Nanobody mutations against a DUF3846 domain-containing protein

The starting design is a nanobody that sits on a DUF3846 domain-containing protein from Eubacteriales, with its CDR3 backbone hydrogen bonded to a target strand and CDR1 against a hydrophobic patch. All structures and binding outcomes here are predictions, with no measurements behind them.

Target sequence: MEKTIKVLMVEPMKEPYPSEVENTLEGLQSAVGGYIETVYLEDCAVLVCNEEGKLLGLPGNRSLGNDIITGTFFVAGSNDDGDFVSLTEDKIRQYSDRFQKPEAFTQEQVEDASAIFSLNFYE

Starting nanobody: QLQLVESGGGLVQAGGSMRLSCAASRNIAFFDMGWHRQAPGKQRELVAKINFDITYYADSVKGRFTISRDNTKNTVYLQMNSLKVEDTAVYYCAAQSFASGRTYWGQGTQVTVSS

Modelled complex:
């Protein structure tokens, strides 16, 4: 199991950037500022965000399907053994392009998003 | 791949105690671990789950059962106290990866509570 993993970091109002996260619970939690929640993007790629982001009033960061992800999140790799692993260079480029343009959201938009859209619509 | 092996089941008198163990073949730090049970003619139900240090219990077992994990031994435990005949079932260990969402199941261990 990798000690540190290469991820794509996405902060509110900023362009994404590659970064490294310690591959421990504490490392992943530190990166998102709280308890983690995962959203499965595709085979071998997973989005990690703050589980309580909407409750904590964290700013809207990017839309994902019918939801709005709040606060800093990152994209990591996953494997068939159930581990977090480093993203490949291809995936870093892919998700950098996908999340390239910072978005701005009102608090109302963040609160309403889950009621309007479904996470079934992926890129 | 992750393999799970349950042990500790058997026959016990009502009011008694029993401890189940689930040995994992590898590190389980990024797994939600849980115990399910299936009584004859019934559907499998979640009994207890542990997400890192946060625990959940089915109402039918609250106050009687305790789930715990030892990541240094890659093992999850279910301490069952004040057992009732209704607790008779095959108990399955389950693990769900936070990274992939994939669920892994053990083979099950029989617990029989006699009156």
């Amino acid at each position: 199991m990798e000690k540190t993993i290469k991820v794509l970091m996405v902060e509110p109002m900023k362009e994404p950037y590659p970064s490294e996260v310690e591959n421990t619970l504490e490392g992943l939690q530190s990166a998102v500022g709280g308890y983690i929640e995962t959203v499965y993007l595709e085979d071998c790629a997973v989005l990690v965000c703050n589980e309580e982001g909407k409750l904590l009033g964290l700013p809207g960061n990017r839309s994902l399907g019918n939801d709005i992800i709040t606060g800093t999140f990152f994209v990591a790799g996953s494997n068939d053994d159930g581990d977090f692993v480093s993203l490949t260079e291809d995936k870093i480029r892919q998700y950098s392009d996908r999340f390239q343009k910072p978005e701005a959201f009102t608090q109302e938009q963040v609160e309403d998003a889950s009621a309007i859209f479904s996470l079934n619509f992926y890129e | 791949q992750l393999q799970l092996v349950e042990s500790g089941g058997g026959l016990v008198q009502a009011g008694g105690s029993m401890r189940l163990s689930c040995a994992a073949s590898r590190n389980i730090a990024f797994f939600d671990m849980g115990w399910h049970r299936q009584a004859p003619g019934k559907q499998r139900e979640l009994v207890a789950k542990i997400n890192f240090d946060i625990t959940y219990y089915a109402d039918s077992v609250k106050g009687r059962f305790t789930i715990s994990r030892d990541n240094t031994k890659n093992t999850v435990y279910l301490q069952m106290n004040s057992l009732k005949v209704e607790d008779t079932a095959v108990y399955y260990c389950a693990a769900q990866s936070f990274a992939s969402g994939r669920t892994y199941w053990g083979q099950g261990t029989q617990v029989t509570v006699s009156s």

Numbering is sequential along each chain, not by an antibody scheme, and residues are the nanobody's unless marked as the target's. Each design is made from and compared with the incumbent, the best design so far.

1. With A to S at position 99 and R to F at position 102, both in CDR3, predicted association with the target deteriorates sharply. A99 lies against target D83 and F84, while R102 only grazes target D80. The variant has no reliable pose, and neither mutation can be blamed alone.

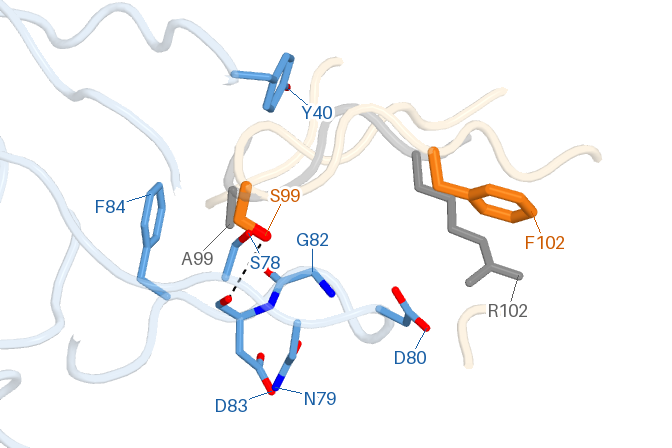
A to S at 99 and R to F at 102 near target D80, D83 and F84, with old side chains gray, new ones orange and target residues blue. Each close-up shows one of several predicted models, with close polar atoms joined by dashes; only those that persist from model to model count as bonds in the text.

2. The likely effect of S to H at position 97 is that modelled binding gets much weaker. S97 hydrogen bonds to target Y40 through its backbone, and also bonds to and nestles against target G82. The histidine variant cannot be placed with confidence, perhaps because a ring has no room here.

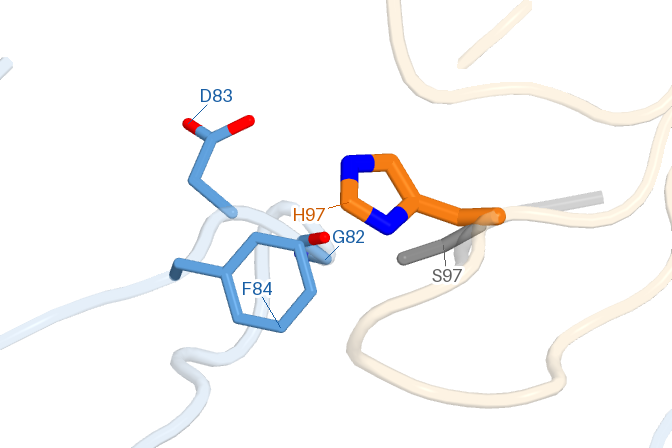
S to H at 97 beside target G82, D83 and F84.

3. I'd call Y to H at position 104 neutral for predicted binding, so the incumbent stays. Y104 in CDR3 hydrogen bonds to the backbone of target D80, whereas histidine makes no lasting contact. That bond appears dispensable.

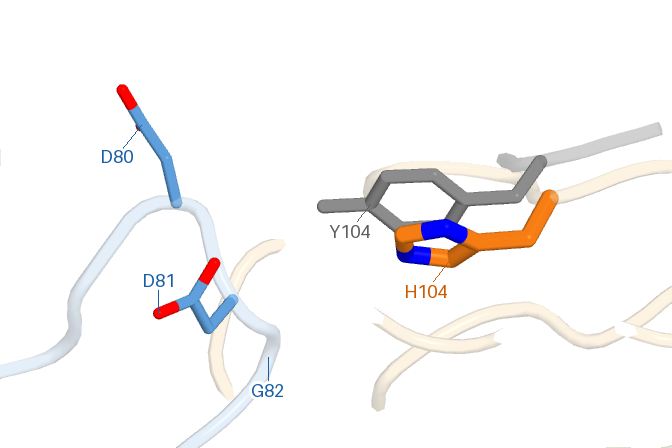
Y to H at 104 beside target D80, D81 and G82.

4. With F to L at position 30, the variant's computed engagement with the target intensifies, and it becomes the incumbent. Leucine in CDR1 keeps the packing against target L25, L28 and F84 but gives up polar N23 and T24. Elsewhere, F52 and I54 reach target Y35, and R102 forms a salt bridge with target D80. The smaller hydrophobe may let the other loops settle closer.

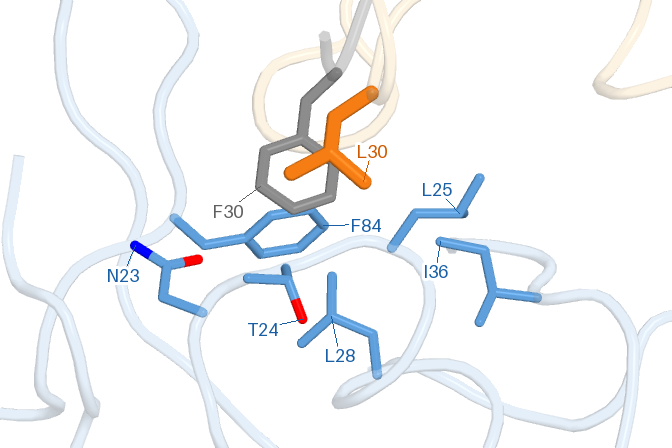
F to L at 30 among target N23, T24, L25, L28 and F84.

5. Next to the incumbent, the variant with I to G at position 54 and S to T at position 100 is predicted to bind better, and both mutations carry forward. Position 54 in CDR2 releases target Y35, which D53 now touches, close to the like-charged target E51. T100 skims the target much as serine does. The R102 salt bridge and the A99 backbone bond to target S78 are lost, so the contacts do not explain the gain.

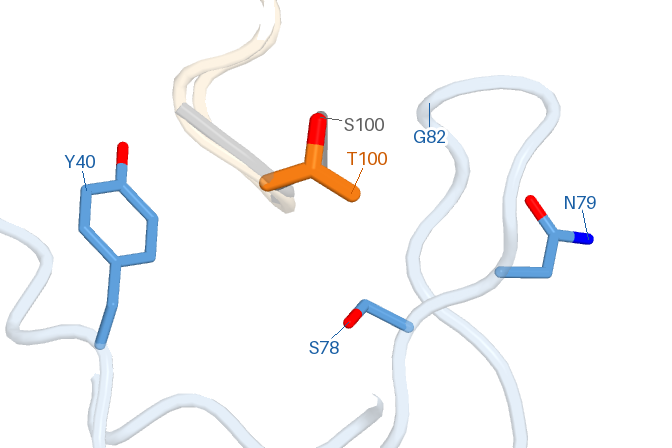
S to T at 100 near target Y40, S78, N79 and G82.

6. With Q to N at position 96, predicted association seems to hold, and the incumbent stays. The shorter CDR3 amide loses contact with target F121, as does L46. Neither contact appears essential.

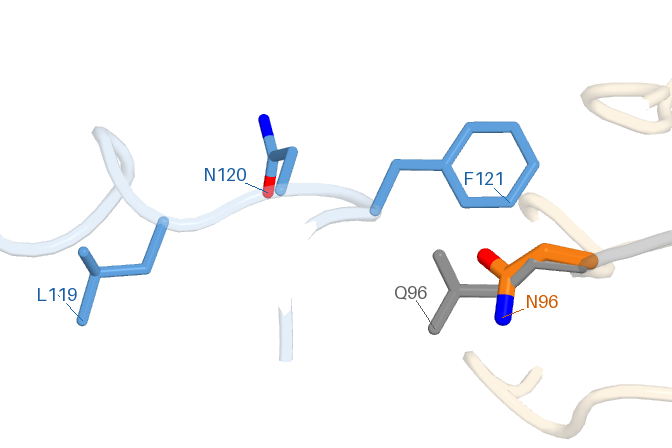
Q to N at 96 near target L119, N120 and F121.

7. The expected effect of Y to F at position 56 and F to D at position 98 is that binding gets weaker. Position 56 has no stable contact either way. D98 keeps the backbone bonds to target T38 and Y40 and still touches target F84, but loses target I36. L46 also leaves target F121, and F52 leaves target Y35. A charge beside hydrophobic residues is a plausible cost, though it is not tested alone.

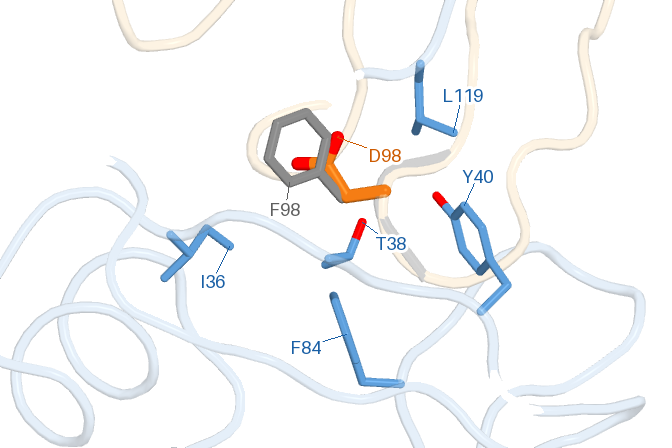
F to D at 98 among target I36, T38, Y40 and F84.

8. I'd call A to F at position 99 a heavy loser for predicted binding. The alanine fits against target D83 and F84, and with phenylalanine no dependable pose emerges. This spot may suit only a small nonpolar group, which would also fit the serine result in design 1.

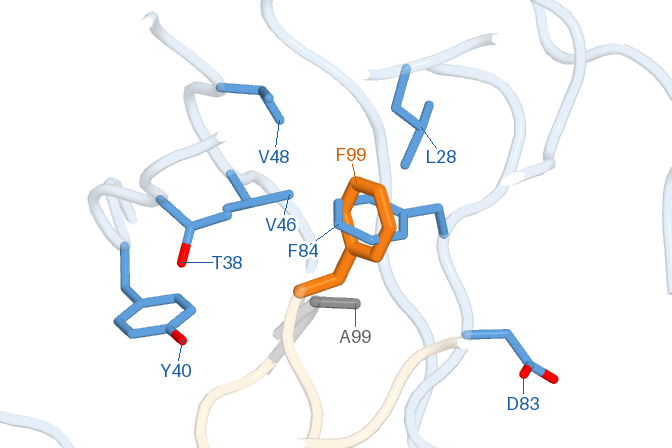
A to F at 99, overlaid on the incumbent's pose, near target T38, Y40, D83 and F84.

9. With A to M at both positions 94 and 99, the variant's modelled engagement fades severely. A94 touches target F121, and A99 touches target D83 and F84. With two long side chains in their place, the pose is uncertain. Crowding at 99 could be enough, leaving the effect at 94 unknown.

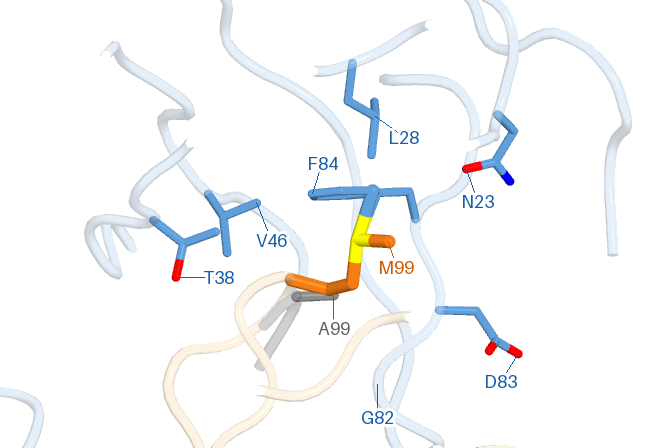
A to M at 99 near target L28, T38, D83 and F84.

10. Next to the incumbent, the variant with D to P at position 32 and K to L at position 49 is predicted to bind far worse. Both original residues touch target F121. L49 still does, while P32 shifts to target L119. F52 loses target Y35, and R102 loses a hydrogen bond to the backbone of target D80. Proline may distort CDR1, but the two effects cannot be separated.

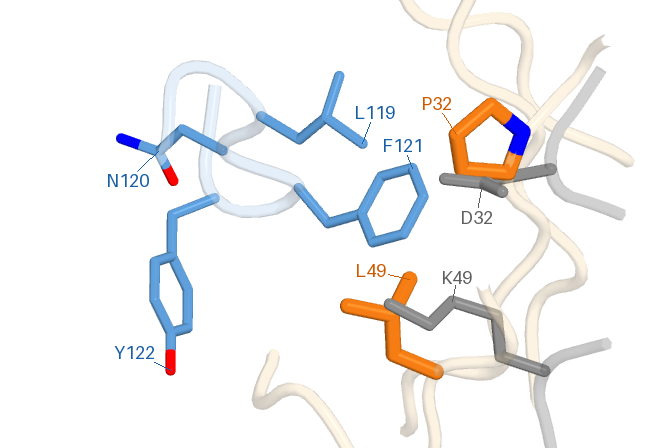
D to P at 32 and K to L at 49 near target L119 and F121.

11. With R to Q at position 26 and T to N at position 103, computed association deteriorates. Q26 in CDR1 keeps the hydrogen bond to the backbone of target D81, but the salt bridge to target D83 becomes an ordinary hydrogen bond. Position 103 only brushes target F121 in either form. Losing a positive charge at this acidic patch is the likelier cause, despite a new backbone bond from Q1 to target D81.

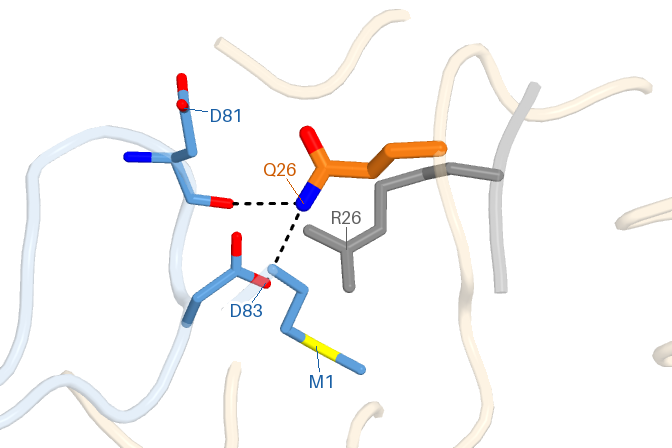
R to Q at 26 beside target D81 and D83.

12. The likely effect of D to L at position 32 and F to A at position 98 is that predicted binding gets stronger, making this the incumbent. L32 covers target L119 as well as F121, a hydrophobic pair that should suit leucine better than aspartate. A98 loses target I36 but retains target F84 and both backbone bonds, so the ring seems unnecessary. The pair shares the credit, and the gain comes despite lost contacts from L46, F52 and R102.

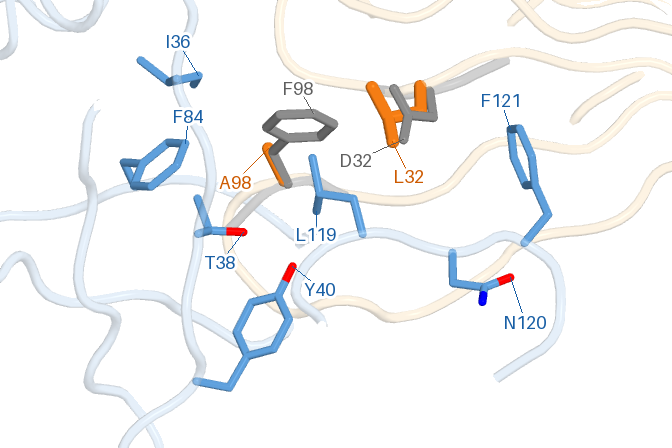
D to L at 32 and F to A at 98 with target T38, Y40, F84, L119 and F121.

13. I'd call G to L at position 34 with A to F at position 98 a loser for modelled binding. The restored ring adds no contacts. G34 lightly touches target F121, whereas L34 has no consistent contact, and Q96 loses its packing on that target ring too. Added bulk at either position could be responsible.

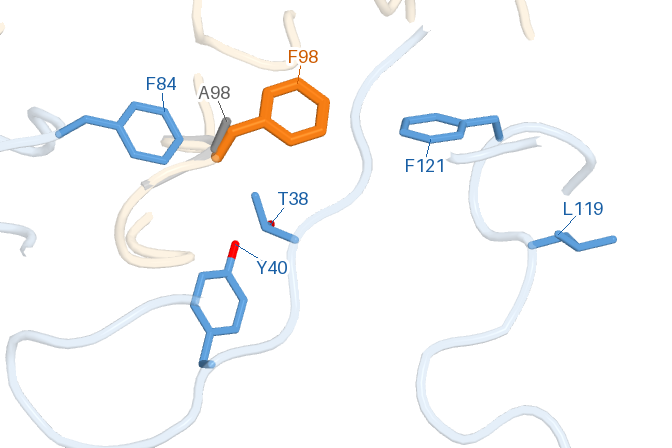
A to F at 98 near target T38, Y40 and F84.

14. With D to K at position 53 and Q to N at position 96, the variant's predicted engagement remains steady, and the incumbent stays. K53 keeps target Y35 and trades a like-charge approach to target E51 for a salt bridge with target E52. N96 touches target F121 but lacks glutamine's bond to the backbone of target N120. These changes may cancel, or both may matter little.

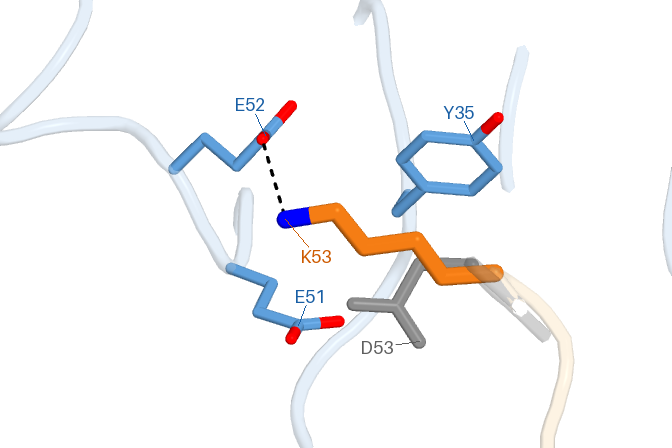
D to K at 53 beside target Y35, E51 and E52.

15. Next to the incumbent, the variant with L to Y at position 32 and S to F at position 97 is expected to bind far worse. L32 rests on target L119 and F121, and S97 on target G82, but the variant has no trustworthy placement. A ring at 97 echoes design 2, although tyrosine may contribute.

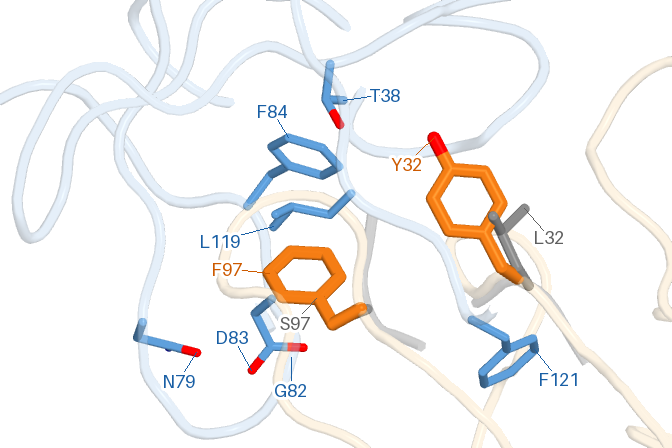
L to Y at 32 and S to F at 97 near target G82, F84, L119 and F121.

16. With F to Y at position 31 and D to K at position 53, modelled association seems to hold, and neither mutation is kept. Y31 adds a hydrogen bond to the backbone of target D81, K53 again pairs with target E52, and L32 picks up target N120. The new polar bonds may only repay the cost of displacing water.

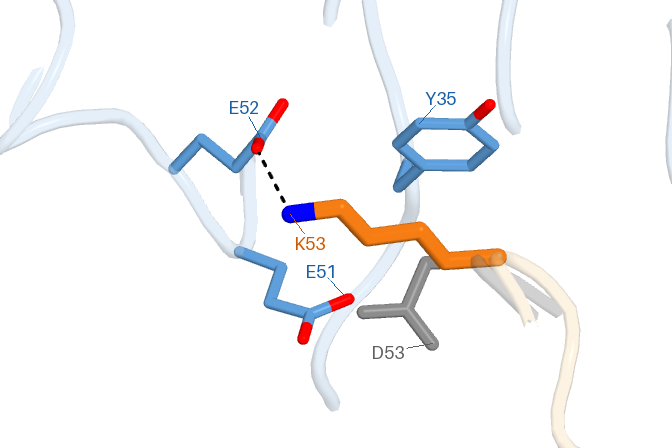
D to K at 53 with target Y35, E51 and E52.

The best overall is design 12, predicted to bind far better than the start, with a confidently modelled interface. It carries F to L at 30, D to L at 32, I to G at 54, F to A at 98 and S to T at 100.

Final nanobody: QLQLVESGGGLVQAGGSMRLSCAASRNIALFLMGWHRQAPGKQRELVAKINFDGTYYADSVKGRFTISRDNTKNTVYLQMNSLKVEDTAVYYCAAQSAATGRTYWGQGTQVTVSS

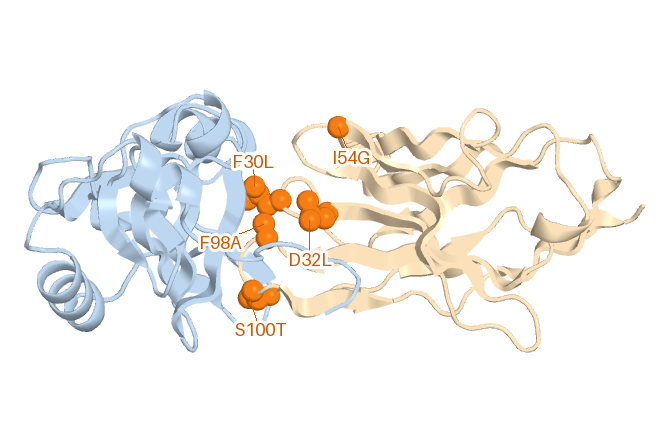
The final complex, with the target pale blue, the nanobody pale orange and side chains that differ from the start as orange spheres.

The predictions favor a compact CDR3, with positions 97, 98 and 101 making backbone bonds to the target strand at T38 and Y40. Small side chains suit this stretch: serine at 97 and alanine at 99, with alanine sufficient at 98. Around it, they favor leucine at 30 for target L25, L28 and F84. On the evidence of paired mutations, they also favor leucine at 32 for target L119 and F121, and arginine at 26 for target D81 and D83. G54 and T100 help as a pair, for unclear reasons.

Above all, the predictions disfavor bulk at 97 and 99. Proline at 32, leucine at 34 and aspartate at 98 are suspect, though none is tested alone, and extra polar bonds from 31 or 53 bring no evident gain.